Substitutions in a minibinder against PTS lactose/cellobiose transporter subunit IIA

The site on this Bacillota protein, subunit IIA of the PTS lactose/cellobiose transporter, is a largely helical surface on which methionines and other nonpolar residues lie among charged ones. The chemical problem is to cover the nonpolar patches while compensating any polar group that loses its water. All structures and binding effects described here come from a predictive model, not from laboratory measurement.

Target sequence: MEGLELICFEMIAANGSARSYFMEAIAAAKDGDFTEAAALMEEGEKMLEEGHHAHGNLLSQEAGGDKVKVDLLLIHAEDQMMSAETFRIMAGEIIEIYSRLK

Starting binder sequence: DSLEKFFKAFKNGKLSEEEKKEALEALIDKHDFLNKKILKVLKAVRDDEDPTEEKLKDALKLIAELLKKQFSFDSAYFGDSDPFVDKLEKLFS

Backbone model:
Amino acid sequence: MEGLELICFEMIAANGSARSYFMEAIAAAKDGDFTEAAALMEEGEKMLEEGHHAHGNLLSQEAGGDKVKVDLLLIHAEDQMMSAETFRIMAGEIIEIYSRLK
Amino acid sequence: DSLEKFFKAFKNGKLSEEEKKEALEALIDKHDFLNKKILKVLKAVRDDEDPTEEKLKDALKLIAELLKKQFSFDSAYFGDSDPFVDKLEKLFS
């Protein structure tokens, strides 16, 4: 597996896991378990940090003079990273809304 | 819409490297636009000191619709079988 493909798969895996944790956090809040929701948000944030680390490796490869070839895998990895970061913020706000319903 | 035409061509493997870069820029712009709409709804609810239950539920419904639009582009255009969108729909139903 080439270095770019490995970095992209690492980004996709970490950011996908982050989104899953944030989804579980919202589900916990919907059920009224805000302690579990907060714990799941923390787990998702740890996964987001891993995604950011993998993205840093991509930037290091670009700075090293090798041009990063744009392909479907790279576009998907970047989209998933932005999606996970956005969802973290929104999940926190959605959990707040559920707390006001209870 | 031009984003939909682009992703169809991308899936067919007929994009130049420059067109692929344009796709990435368009995807970033789409996320920024949807984020601003979602954040505006969230701020309106947060600023309401005494919202009705109906208002809170209406806000969640609108947020769910906007989130489904955001994630549906990824699932539809990349052939991703991720059940995330389905889970999102069930969560807010």

The binder has 93 residues in four helices. Each step applies substitutions to the reference, meaning the best design so far.

1. Introduced into the starting design, L42Q, E53H, L56I and L91K produce a large loss in predicted binding. In the reference, L42 on helix 2 lies against target M90 and E93. On helix 3, E53 touches target L101, and L56 meets target I97, R100 and L101. L91 on helix 4 covers target M23, I26 and A27. The variant cannot be placed reliably, so its contacts are unknown, but making two interface leucines polar plausibly costs hydrophobic burial.

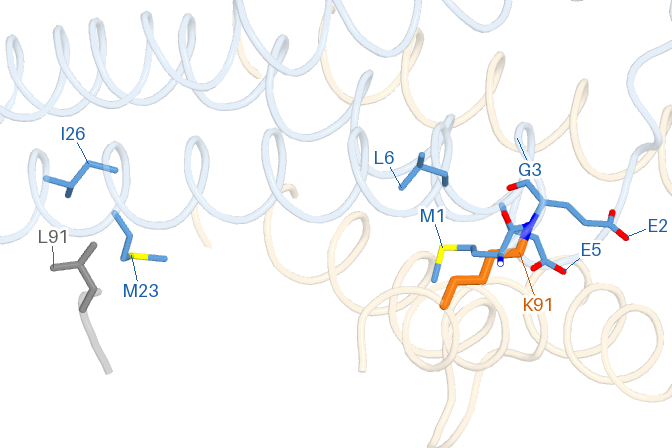
L91K is laid onto the earlier design's pose near target M23 and I26, with the old side chain gray, the new one orange and target residues blue. Here and below, any dashes link polar atoms that lie close in one sampled model; the description keeps to bonds found in a majority of the models.

2. The L56S and K57V variant is set against the reference, and its predicted binding is inferior. Both original helix 3 residues touch target L101, and no dependable binding geometry emerges for their replacements. Serine may be too small and polar to stand in for leucine, although K57V could also contribute.

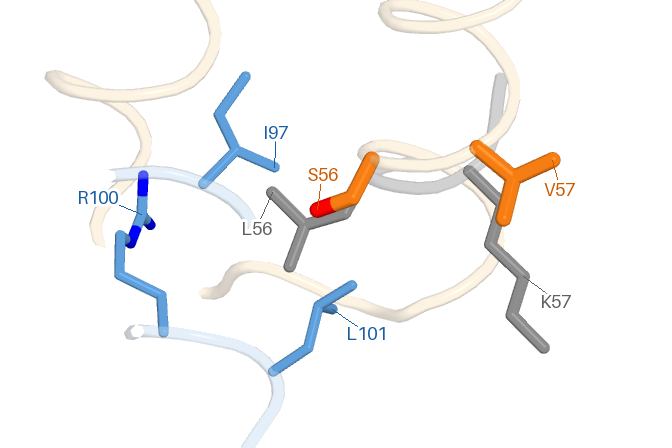
L56S and K57V are shown with target I97, R100 and L101.

3. With E17A and L88H, modelled binding suffers. E17 on helix 2 only grazes target K69 and V70, whereas L88 on helix 4 rests on target M23 and F87. The variant's placement is uncertain, but a polar histidine facing that nonpolar pair seems the likelier cause.

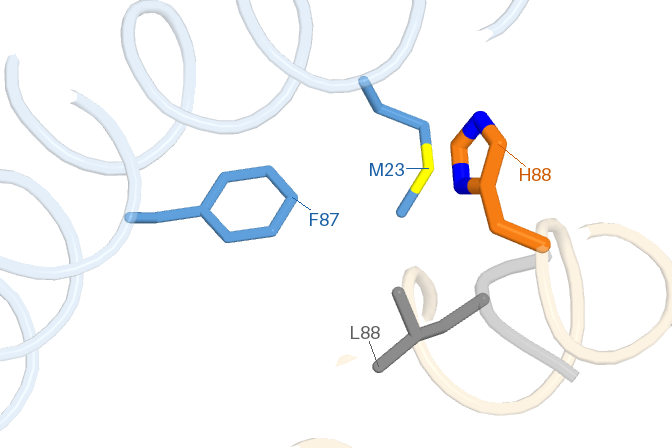
L88H is overlaid on the earlier design's pose beside target M23 and F87.

4. Together, L27F, I28F, I38R and L56K produce a large loss in computed binding. On helix 2, L27, I28 and I38 originally meet target D79, M82 and M90, respectively. The model finds no convincing arrangement for the variant. Positive charges at the nonpolar positions 38 and 56 may be costly, as may the added aromatic bulk.

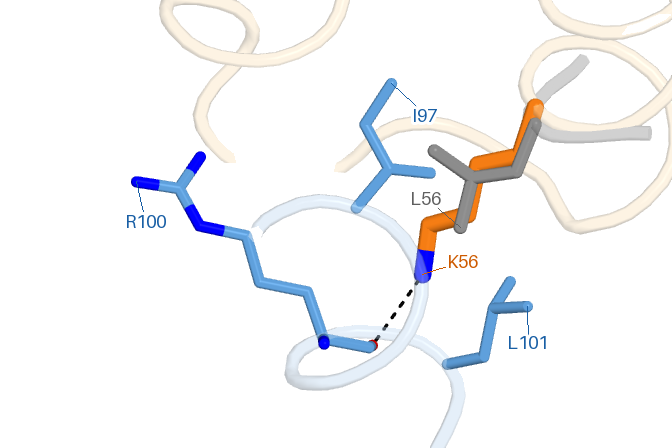
L56K is shown with target I97, R100 and L101.

5. Compared with the reference, the R46Y, D82E, F84Q and L91F variant is predicted to be inferior. In the reference, R46 and D82 form salt bridges with target E93 and R19, respectively, while F84 and L91 both contact target M23. Tyrosine cannot keep a salt bridge and glutamine gives up an aromatic face, but without a trustworthy complex these explanations remain tentative.

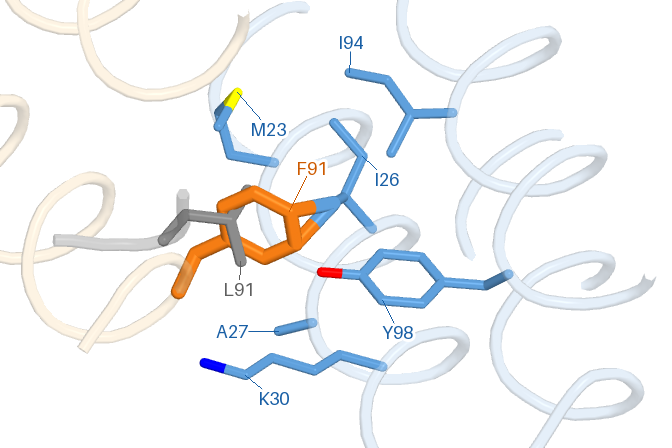
L91F is shown among target M23, I26, A27 and K30.

6. With H31F, E49S, L56K and K87R, predicted binding suffers severely. H31 on helix 2 originally hydrogen-bonds to target D79, which a phenylalanine side chain cannot do, while E49 and K87 make only marginal contact. The new contacts are unresolved. L56K appears in a second large loss, again alongside other substitutions.

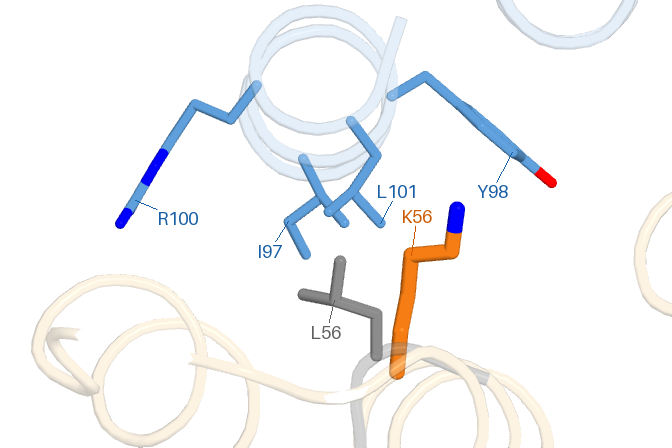
L56K is shown with target I97, Y98, R100 and L101.

7. Introduced into the reference, E17Q, L27R, L39R and K87R produce a large gain in predicted binding, and all four are carried forward. R27 forms a salt bridge with target D79, giving the acid a partner that leucine could not supply. The other three positions go from glancing to steady contact. Q17 lies against target K69 and V70 and hydrogen-bonds to the latter's backbone. R87 rests on target M23, and R39 meets target I89 despite the like charge of target R88 nearby. Binder H31 also trades its hydrogen bond to target D79 for bonds to target T86 and the M82 backbone. The salt bridge is an attractive explanation, but its share is not isolated.

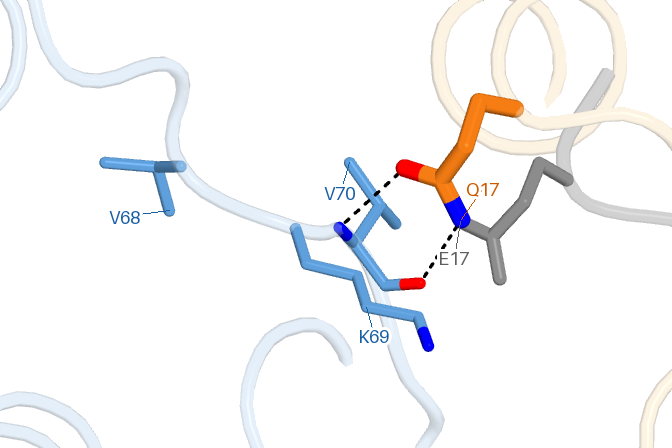
E17Q is shown with target V68, K69 and V70.

8. The I28Y and F71A variant is set against the new reference, and its computed binding is far inferior. Y28 keeps the contact with target M82 and adds a hydrogen bond to target E78, while A71 on helix 3 loses contact with target S83. Binder H31 reverts to bonding with target D79. The larger tyrosine may shift helix 2, or alanine may leave a cavity.

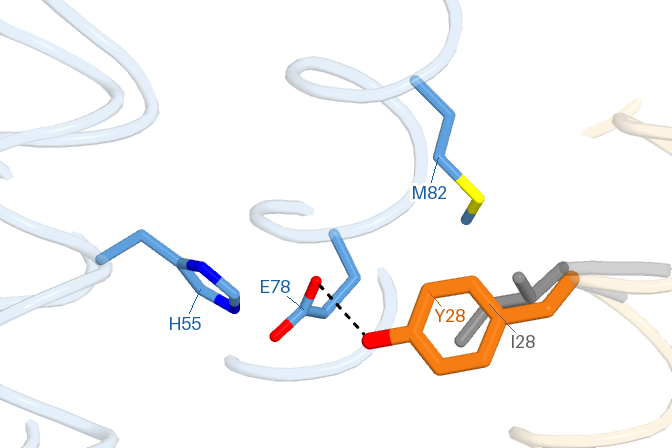
I28Y is shown with target H55, E78 and M82.

9. With L24N, F71N, F73K and D74H, predicted binding is essentially unaffected, and the reference stands. N24 exchanges packing against target I75 and E78 for a hydrogen bond to the latter. N71 and K73 lose their respective contacts with target S83 and I75. H74 replaces a repulsion from target D79 with a hydrogen bond, so polar gains may offset lost packing.

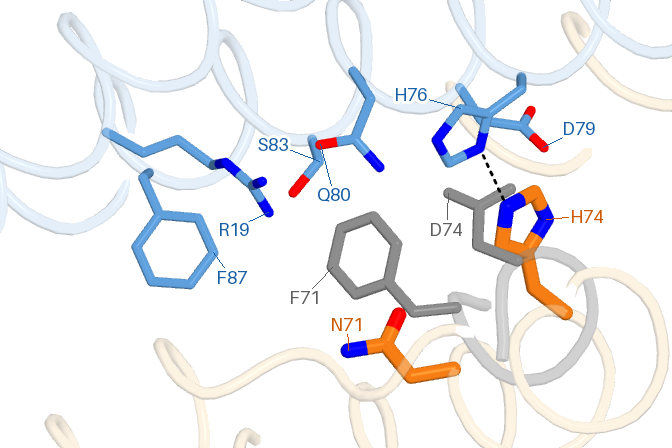
D74H and F71N are shown with target H76, D79, Q80 and S83.

10. Together, K11Y, R27E, L34N and K43Y produce a large loss in modelled binding. E27 puts a negative charge beside target D79 in place of the salt bridge, which is the most evident liability. Y11 gains packing against target L72, but N34 loses a faint contact with target T86, and Y43 no longer engages target E93.

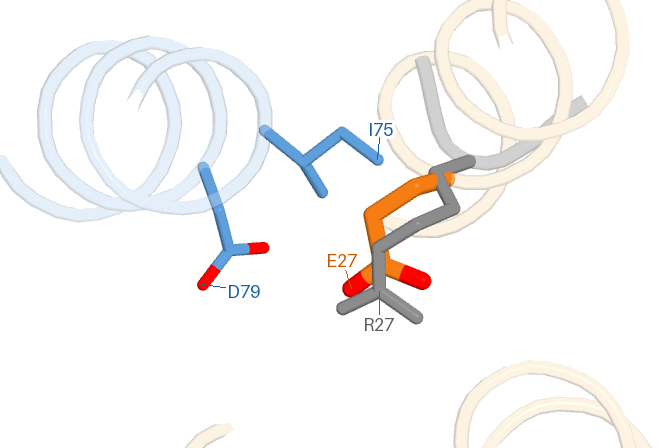
R27E is shown with target I75 and D79.

11. Against the reference, the R27I and L56Y variant is predicted to be far inferior. Isoleucine cannot form the salt bridge with target D79, and tyrosine may be too large for the place where L56 now sits against target I94, I97 and Y98. The variant has no reliable docked position, and the two effects cannot be separated.

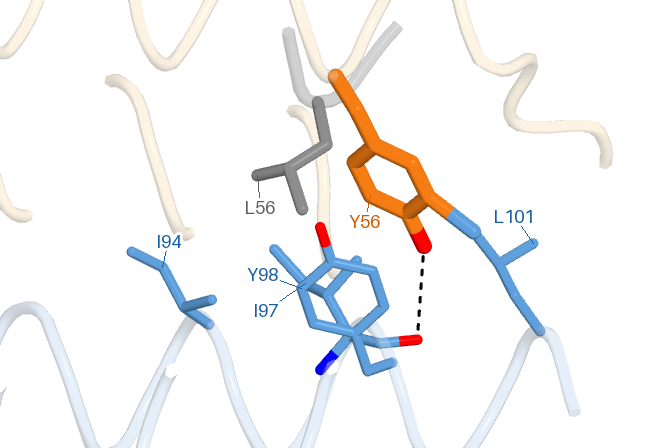
L56Y is shown with target I94, I97, Y98 and L101.

12. With I38L, F73Y, F84Y and R87M, computed binding suffers greatly. L38 and M87 retain contact with target M90 and M23, respectively, while Y73 leaves target I75 and only brushes target D79. Y84 gains hydrogen bonds to target S20 and the G16 backbone but loses contact with target F87. Binder H31 returns to target D79, so lost aromatic packing and a shifted helix 2 may outweigh the new bonds.

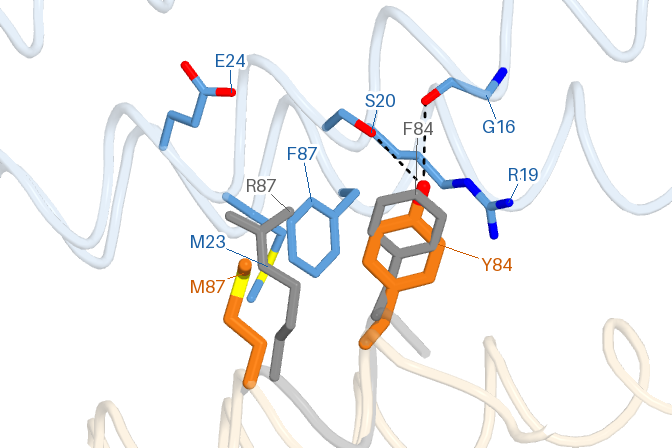
F84Y and R87M are shown with target G16, R19, S20, M23 and F87.

13. Introduced into the reference, L24V, L56E, F73Q and L91Q produce a large loss in predicted binding. No credible complex is obtained. Three nonpolar residues become polar or charged, which probably weakens the packing of binder position 56 near target I97, 73 at target I75, and 91 at target I26 and A27.

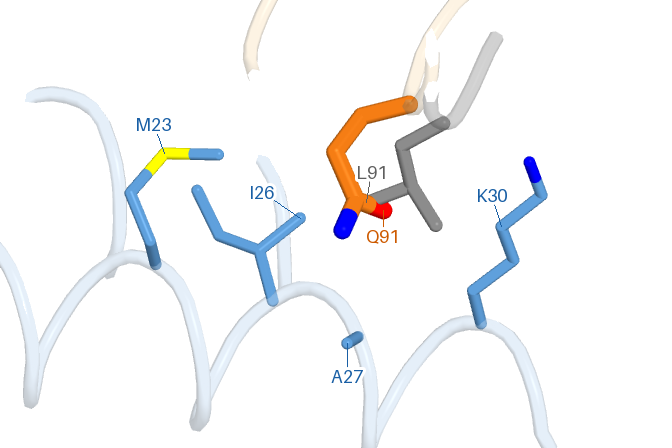
L91Q is shown with target M23, I26, A27 and K30.

14. The K21R and F84Y variant is about level with the reference in predicted binding and is not retained. R21 on helix 2 keeps lysine's contact with target V70, reaches target K67 and hydrogen-bonds to the backbone of target V68. Y84 preserves phenylalanine's contacts with target R19, S20 and F87. The contacts do not explain why the additions bring no gain.

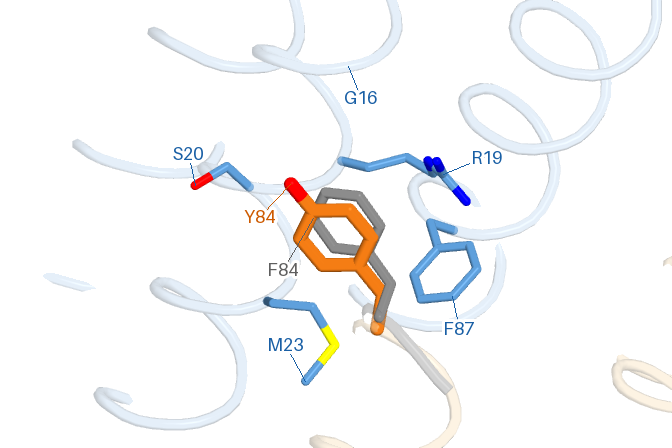
F84Y is shown with target R19, S20 and F87.

15. With K21R and K68R, predicted binding improves, and both enter the reference. R21 again grips the target loop at K67, V68 and V70, despite the lysine's like charge. Binder position 68 on helix 3 has no steady target contact before or after. Elsewhere, binder F78 gains target L72, binder D80 hydrogen-bonds to target H76, and the repulsion between binder D74 and target D79 disappears. K68R may act indirectly, or F84Y may mask a benefit of K21R in step 14.

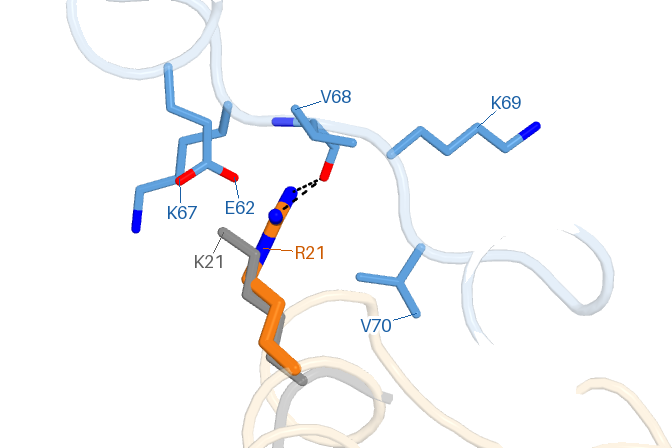
K21R is shown with target K67, V68, K69 and V70.

16. Together, L34I, E53N, L56I and L88I produce a large loss in computed binding. N53 gives up a salt bridge with target K30 and a hydrogen bond to target Y98, a plausible cause. I56 loses target I94 and gains target L101, suggesting that even a change in branching alters the fit. I34 loses a slight contact with target T86, while I88 keeps target M23 and M90 and adds target F87.

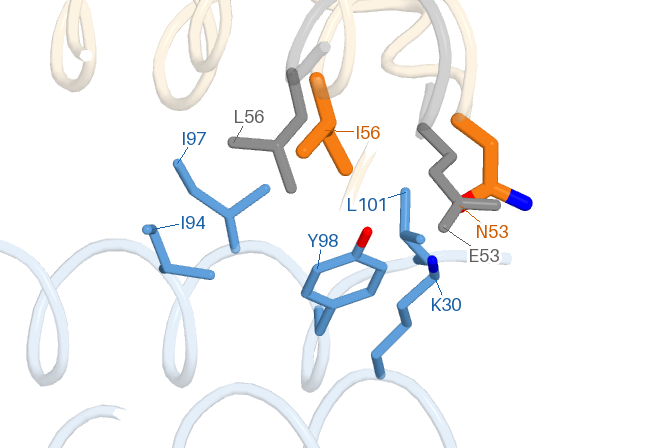
L56I and E53N are shown with target K30, I94, I97, Y98 and L101.

The best design overall comes from step 15 and carries E17Q, K21R, L27R, L39R, K68R and K87R. Its predicted binding is far better than that of the start, and its interface is modelled with confidence.

Final binder sequence: DSLEKFFKAFKNGKLSQEEKREALEARIDKHDFLNKKIRKVLKAVRDDEDPTEEKLKDALKLIAELLRKQFSFDSAYFGDSDPFVDRLEKLFS

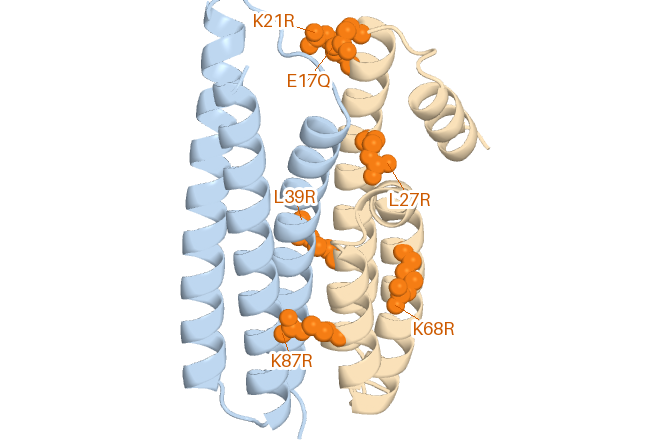
The final complex is shown with the target pale blue, the binder pale orange and the side chains that differ from the start as orange spheres.

The predictions favor a binder that keeps its nonpolar contacts: I28 on target M82, I38 and L42 on target M90, L56 against target I94, I97 and Y98, F84 on target F87, L88 on target M23, and L91 on target I26 and A27. Around these they favor complementary charges, with R27 facing target D79, R46 facing target E93 and E53 facing target K30. Long hydrogen-bond donors at binder positions 17 and 21 appear to suit the backbone of the target loop at V68 to V70.

The predictions disfavor an acid at binder position 27, polar replacements for leucines 42, 88 and 91, and every tested replacement of L56, including isoleucine. Because the substitutions always come in groups, these preferences for individual positions remain inferences.